# Working through a minibinder for RelE, mutation by mutation

The target is the addiction module toxin RelE from Gammaproteobacteria. Structures and binding effects alike are computed predictions here, not measurements.

Target sequence: MQALVPIGTFEAKARKLLGADGFDNMLDHLARAPKSGRIIKGTGGLRKVRIARPGQGKSGGTRVIYYYHNEDKPILLLLIYAKADRENLTDAQRAQLKKHVDAIIDEFG

Starting binder, the first current lead: PKKSDNEFLLILFALAELLKYMKKSGKISEKTFRKMLRELKEAAKNHGNEEELEKMGKAFNKFLDEQ

Folding the sequences together gives this model.
Amino acid sequence: MQALVPIGTFEAKARKLLGADGFDNMLDHLARAPKSGRIIKGTGGLRKVRIARPGQGKSGGTRVIYYYHNEDKPILLLLIYAKADRENLTDAQRAQLKKHVDAIIDEFG
Amino acid sequence: PKKSDNEFLLILFALAELLKYMKKSGKISEKTFRKMLRELKEAAKNHGNEEELEKMGKAFNKFLDEQ
Repeated sequence: MQALVPIGTFEAKARKLLGADGFDNMLDHLARAPKSGRIIKGTGGLRKVRIARPGQGKSGGTRVIYYYHNEDKPILLLLIYAKADRENLTDAQRAQLKKHVDAIIDEFG
Repeated sequence: PKKSDNEFLLILFALAELLKYMKKSGKISEKTFRKMLRELKEAAKNHGNEEELEKMGKAFNKFLDEQ
């Protein structure tokens, strides 16, 4: 099973949005299927996956942004938010994120 | 506070939190941390308008104001 590292306030937000059981189910899902989220094109490997909320239809769930490199590295859980008003990233924003992600991940090892 | 809908700003903030984790873990030096954090702050400030930055909340605005 892949190690998972919640970054910043990820765990607190995830528990609030998903509940305790939903949080554990999300961790289990990502540990079993780390490539299930699609790569956000042009961001240097950030992935986005939909995670259902308890008692909600699939369209009422959350989005999780995370980073997965390979089996030897922990899965970095970066961001969770409820499905709400959000914008797709522009090409310029994706390129900017790629610059930061590449630099950070190179340092992470 | 009102939920932010600016995905770019949310990701920049998450990357800043990742940098803090890496510094605490000994993965990067204080110098590298400050440099990369400054770059993230500049990207956030250059992108967001006043309304969007306010919607991001207290923790995000503290991040923007730190060294």

## 1. E7P, K27L and M36R

After E7P, K27L and M36R together, the binder is predicted to bind more loosely. In the current lead, E7 on helix 1 forms a salt bridge with the target's K48, hydrogen-bonds to its Y81 and packs against I65, Y81 and L89. P7 keeps only L89 and adds E87. In the loop after helix 1, L27 now packs on the target's F108, while on helix 2 R36 gives up I104 but gains a salt bridge with E107. Losing the charged partner for K48 may outweigh those gains, though the three changes can't be separated. The lead stays as it was.

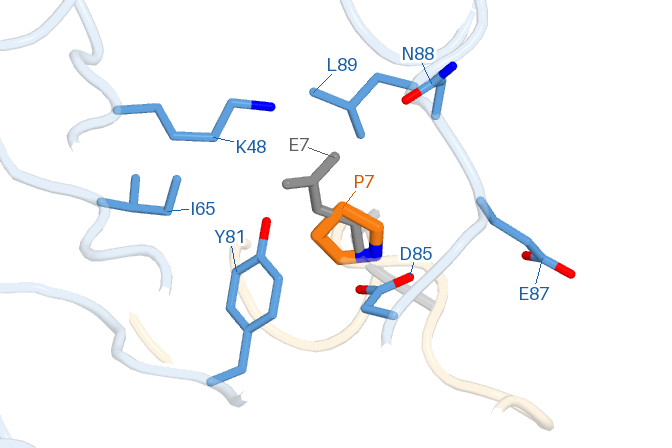
E7P on the binder, with the old side chain in gray, the new one in orange and target residues including K48, I65, Y81 and L89 in blue. Throughout, dashed lines are the polar contacts of just the one model drawn; the text counts only contacts that most of the models share.

## 2. E7A, M22V and K27Y

The E7A, M22V and K27Y variant, set against the current lead, is predicted to be an equivalent binder of the target. That is surprising on paper: A7 loses the salt bridge to the target's K48 and the hydrogen bond to Y81, keeping only faint contact with E87 and L89. V22, near the end of helix 1, still packs on F108 but lets go of I104 and E107. Y27 gains a firmer hold on F108, and that aromatic contact may compensate in part. The contacts don't settle it, and the lead is unchanged.

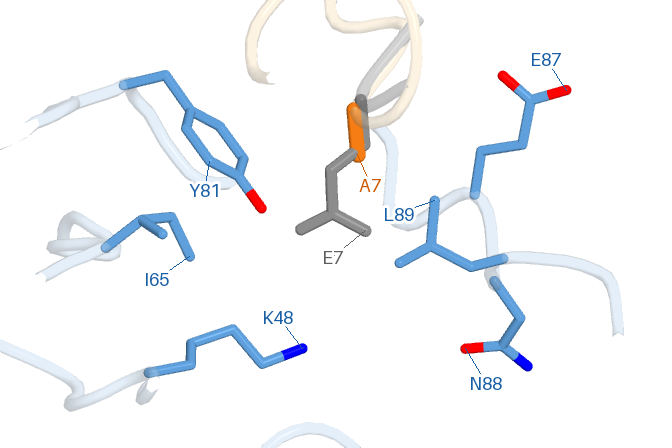
E7A on the binder, near the target's K48, I65, Y81, E87 and L89.

## 3. L12Y

Introducing L12Y into the binder is predicted to decrease its affinity for the target greatly. L12 sits on helix 1 and packs on the target's L97. Y12 keeps that contact, adds H100, and its side chain hydrogen-bonds to H100 and to the backbone of Q96. Meanwhile the binder's F8 loses Q96, and its E7 ends up close to the target's E87, a like charge. A plausible reading is that the larger, polar-tipped ring disturbs its neighbors more than its new hydrogen bonds repay. L12 stays in the lead.

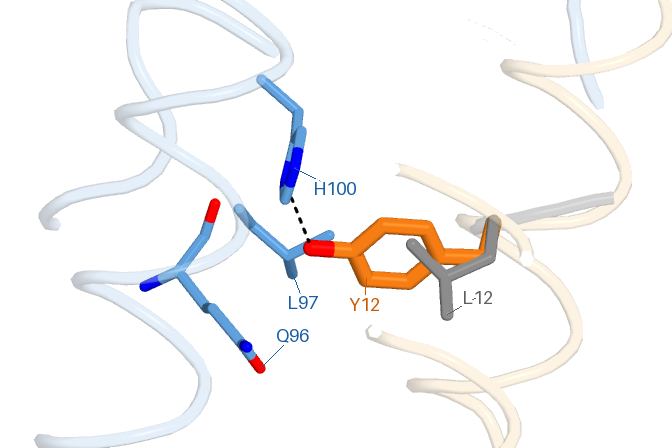
L12Y on the binder, with the target's Q96, L97 and H100.

## 4. S4M, K27N and E39I

With S4M, K27N and E39I in place, binding to the target is predicted to be weaker than for the current lead. S4, in the loop before helix 1, has no steady contact to lose; M4 gains a hydrogen bond from its own backbone to the target's R94. K27 and E39 only graze the target to begin with, and N27 and I39 don't hold it steadily either. The whole binder also sits differently, so these local contacts don't explain the loss, and no single mutation can be blamed. None is kept.

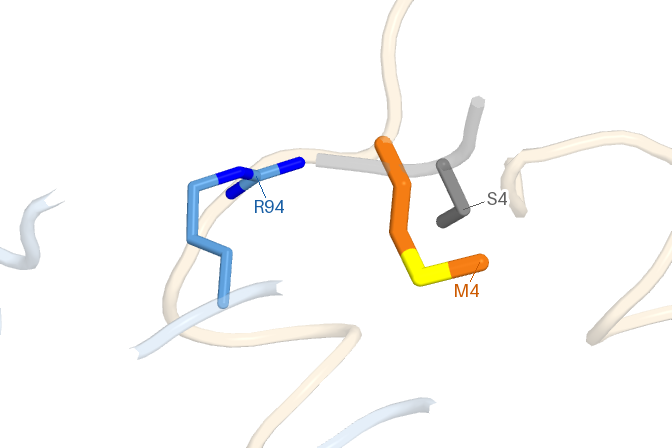
S4M, with the old binder laid onto the new pose and the target's R94 shown.

## 5. S4N

Record for S4N. Predicted outcome: no change in affinity. This is the same loop position, now changed alone. Neither S4 nor N4 makes a steady contact with the target. Swapping one small polar side chain for another where nothing is being gripped would be expected to matter little. The lead keeps S4.

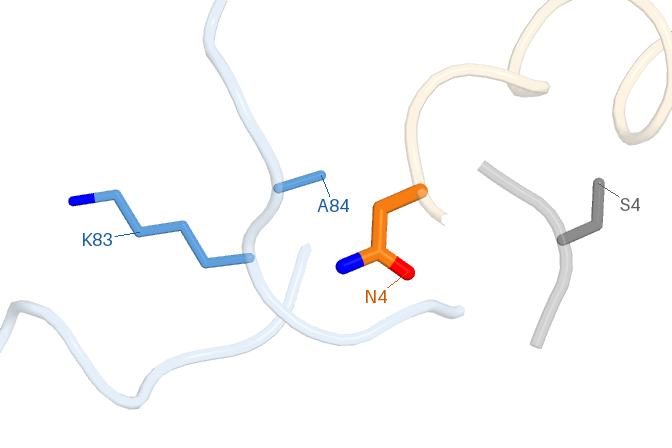
S4N, with the old binder laid onto the new pose, near the target's K83 and A84.

## 6. A43E

If A43E is made, the binder is predicted to bind the target equally well. A43 lies on helix 2 and just grazes the target's Q96 and H100. E43 packs on both and hydrogen-bonds to H100, so the contact list clearly improves while the predicted affinity doesn't. One possible reason is that burying part of a charged side chain costs about as much as the new contacts return. The lead keeps A43.

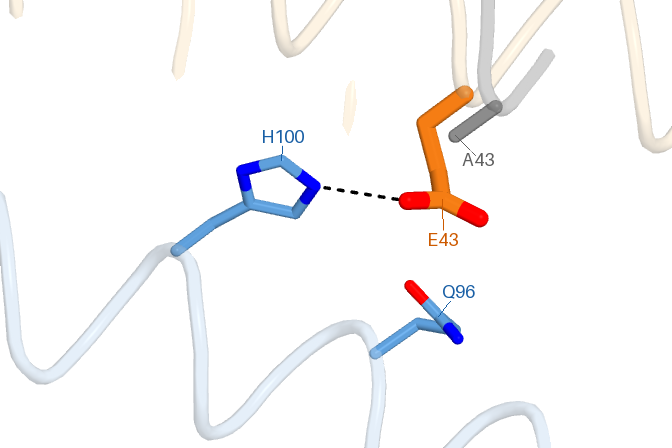
A43E on helix 2 of the binder, with the target's Q96 and H100.

## 7. E7P, L18E and Y21R

After E7P, L18E and Y21R, the binder is predicted to bind much more loosely. All three positions are on helix 1. In the lead, E7 pairs with the target's K48, L18 packs into a greasy patch of I7, L76, L78 and I104, and Y21 covers V5, I7 and F108. The variant has no trustworthy placement on the target, so there are no new contacts to compare. Putting charges at positions 18 and 21, both facing hydrophobic residues, is a likely contributor, but the trio can't be untangled. The lead stands.

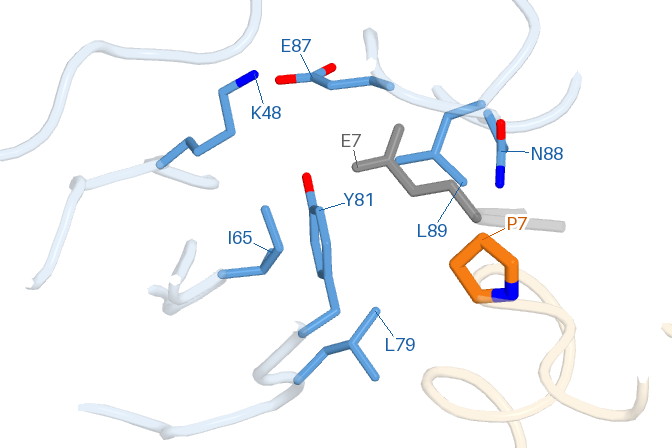
E7P on the binder, with target residues including K48, I65, Y81 and L89.

## 8. M36F

The M36F variant, set against the current lead, is predicted to be a weaker binder of the target. M36 on helix 2 packs on the target's A103, I104 and E107, and F36 touches exactly the same three. The visible cost is elsewhere: the binder's L12 loses its packing on L97. Perhaps the bulky, stiffer ring fits this spot less easily than flexible methionine, but the contacts give only a hint. M36 remains.

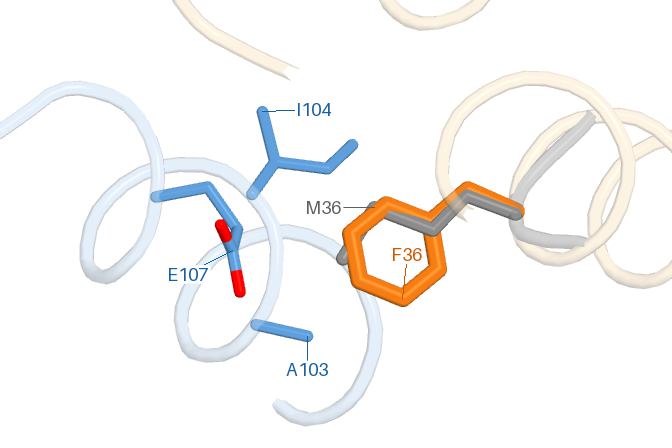
M36F on the binder, with the target's A103, I104 and E107.

## 9. E17F, T32Y and H47Y

Introducing E17F, T32Y and H47Y into the binder is predicted to decrease its affinity for the target. The local contacts look healthy. F17 on helix 1 still packs on the target's G8, as E17 does. On helix 2, Y32 keeps E107 and its side chain adds a hydrogen bond to the backbone of A103, while Y47 packs on and hydrogen-bonds to Q93, which H47 only grazes. The binder's F63 also reaches G8. Against that, M36 loses E107. Three added aromatics may be hard to accommodate together, but the contacts don't really account for the loss. The lead is unchanged.

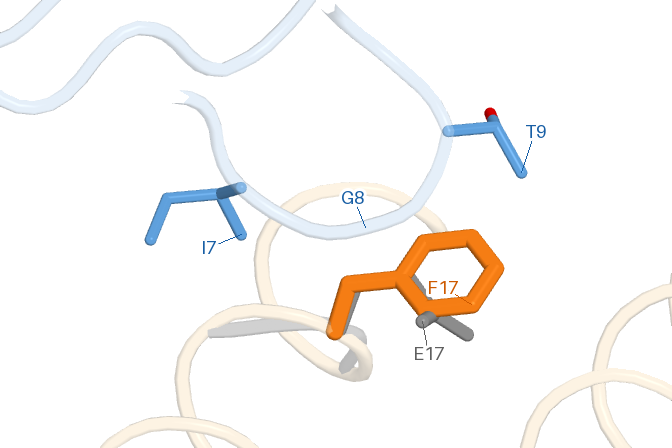
E17F on the binder, near the target's I7, G8 and T9.

## 10. F8R, I11Q and M36Q

With F8R, I11Q and M36Q in place, binding to the target is predicted to be weaker than for the current lead. F8 on helix 1 packs on the target's L89, Q93, Q96 and L97, and I11 beside it covers I65, L89 and L97. R8 and Q36 hold nothing steadily, and Q11 packs on I40 and T43 instead, because the binder settles in another pose. Replacing three nonpolar side chains with polar or charged ones probably removes much of what favors the original pose. Which one matters most is unknown. None is carried forward.

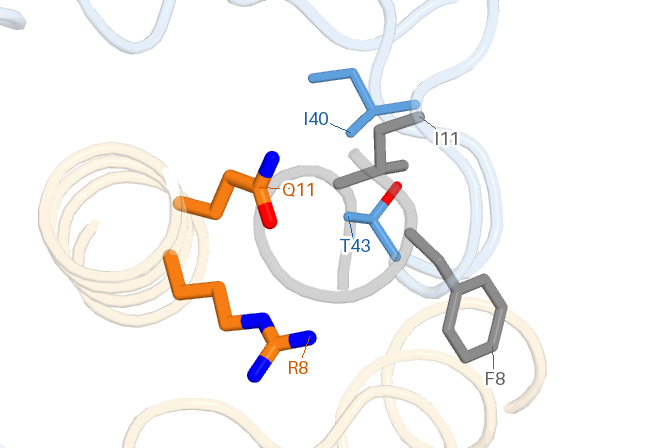
F8R and I11Q, with the old binder laid onto the new pose and the target's I40 and T43 shown.

## 11. D5W, F8S and E39Q

Record for D5W, F8S and E39Q. Predicted outcome: a large loss of affinity. D5, in the loop before helix 1, has no steady contact, and W5 packs on the target's R94. S8 holds nothing, where F8 has four partners: L89, Q93, Q96 and L97. Q39 also makes no steady contact, and the pose shifts again. Losing the phenyl ring of F8 is a reasonable suspect, since serine is small and polar, but W5 could equally be involved. The lead keeps all three original residues.

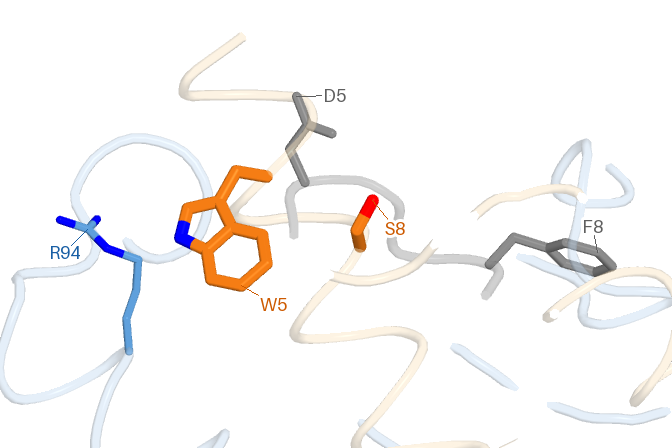
D5W and F8S, with the old binder laid onto the new pose and the target's R94 shown.

## 12. Y21D

If Y21D is made, the binder is predicted to bind the target worse. Y21, on helix 1, packs on the target's V5, I7 and F108. D21 does little more than graze I7 and G8. Its neighbor L18 picks up F108 but drops L78, and H47 gains Q96. A short, charged side chain is a poor substitute for an aromatic ring against hydrophobic residues, which likely explains the drop. Y21 stays.

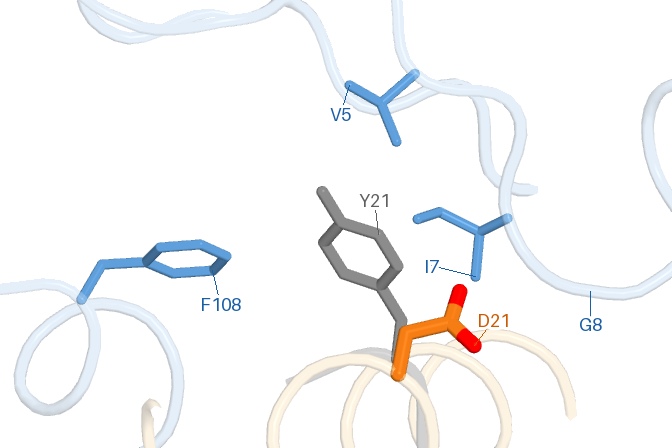
Y21D on the binder, with the target's V5, I7, G8 and F108.

## 13. A14M

After A14M, the binder is predicted to bind far more loosely. A14 is a small residue on helix 1, packed on the target's L78. The variant has no reliable pose, so its contacts can't be read. Methionine is just as nonpolar as alanine in broad terms but much larger, so lack of room is the likeliest problem. A14 stays in the lead.

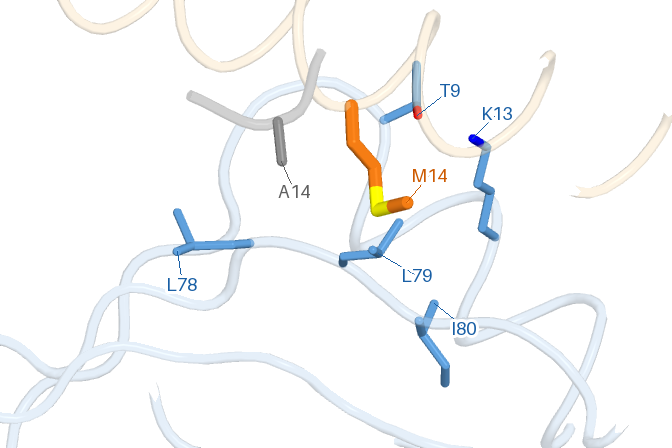
A14M, with the variant laid onto the earlier design's pose, near target residues including K13, L78 and I80.

## 14. L12K

The L12K variant, set against the current lead, is predicted to be a weaker binder of the target. L12 packs on the target's L97; K12 merely grazes V101, and the binder adopts a different pose. A positive charge where a nonpolar side chain meets leucine is probably unfavorable. The lead keeps L12.

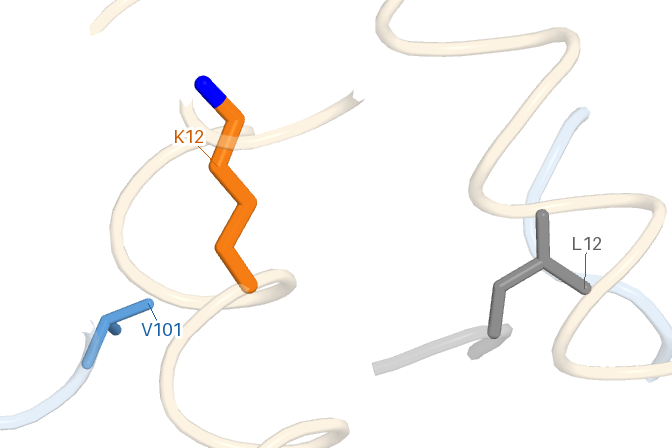
L12K, with the old binder laid onto the new pose and the target's V101 shown.

## 15. D5K, T32N and M36R

Introducing D5K, T32N and M36R into the binder is predicted to increase its affinity for the target. K5, in the loop before helix 1, comes near the target's E87. On helix 2, N32 keeps T32's packing on E107 and adds a hydrogen bond to it. R36 keeps A103, loses I104 and forms a salt bridge with E107. More positive charge facing acidic residues plausibly helps, though M36R made the same salt bridge in round 1 without rescuing that variant, so the credit belongs to the set. All three mutations enter the current lead.

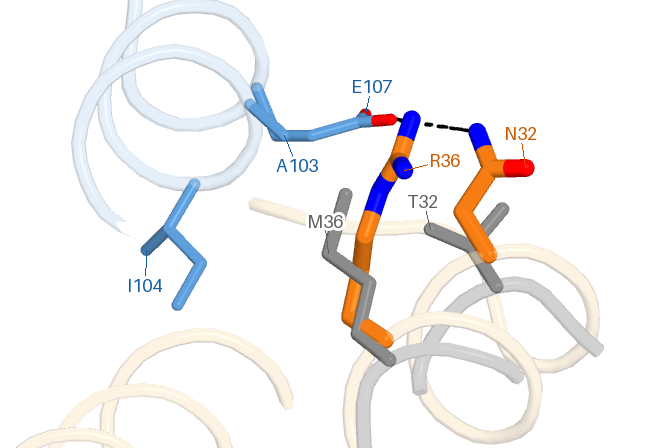
T32N and M36R on the binder, with the target's A103, I104 and E107.

## 16. L10A

With L10A in place, binding to the target is predicted to be weaker than for the current lead. L10 on helix 1 packs on the target's L79. A10 still touches it, but with a much smaller side chain, and L18 loses L78. Less nonpolar surface in contact is the likely reason. L10 stays.

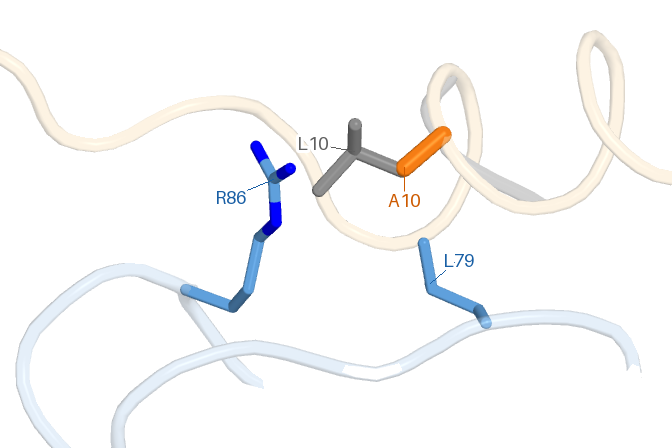
L10A on the binder, with the target's L79 and R86.

## 17. A43T

Record for A43T. Predicted outcome: gain of affinity. A43 on helix 2 only grazes the target's H100. T43 packs on Q96 and H100 and hydrogen-bonds to H100. The binder's K5 also gains a hydrogen bond from its backbone to R86. E43 made similar contacts in round 6, against the earlier lead, without a predicted benefit; threonine offers them without a charge, which may be the difference. A43T joins the lead.

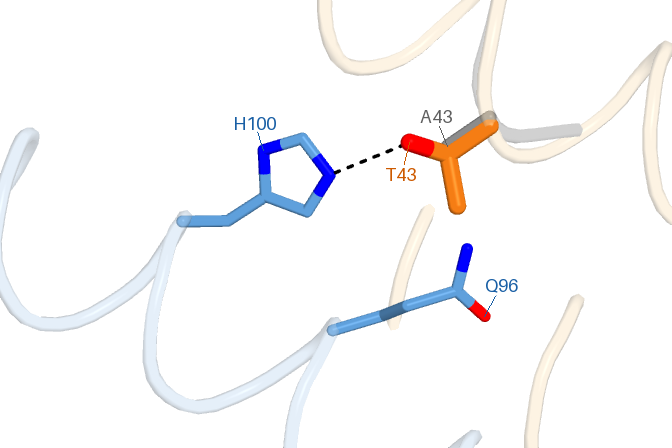
A43T on the binder, with the target's Q96 and H100.

## The final design

The best design carries D5K, T32N, M36R and A43T, and is predicted to bind better than the start.

Final binder sequence: PKKSKNEFLLILFALAELLKYMKKSGKISEKNFRKRLRELKETAKNHGNEEELEKMGKAFNKFLDEQ

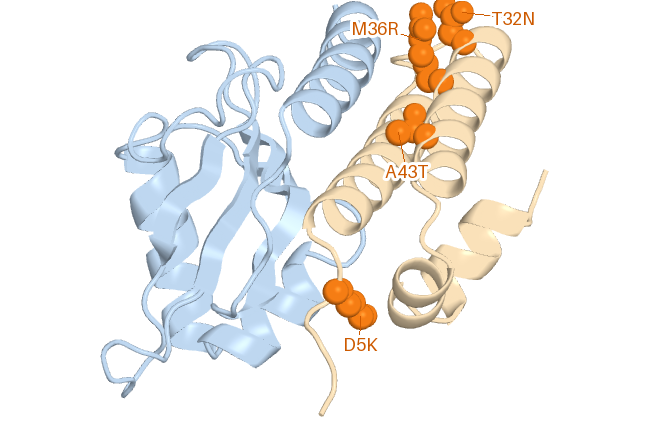
The whole final complex, with the target in pale blue, the binder in pale orange and the side chains that differ from the start as orange spheres.

## What this target wants from a binder

The predictions favor a nonpolar face on helix 1. Positions 10 and 12 want leucine: trimming the first, or making the second aromatic or charged, is predicted to cost affinity. Position 14 wants something small beside the target's L78. Position 21 wants an aromatic ring against V5, I7 and F108, not an acid. F8, I11 and L18 look similarly important, but they were only changed in company, so that lesson is softer.

E7 pairs neatly with K48, yet its value is unclear: both proline combinations lose, while one containing alanine holds level.

Helix 2 is where polar chemistry pays. Near E107, asparagine at 32 and arginine at 36 belong to a winning set, although arginine at 36 also appears in a losing one. Phenylalanine at 36 is disfavored. At 43, a small, uncharged side chain that can hydrogen-bond to H100 is favored, while glutamate there brings no predicted gain.

Avoid charges against the hydrophobic patch and bulk where the fit is close. And don't judge a mutation by its new contacts alone: several variants here gain hydrogen bonds and are still predicted to bind worse.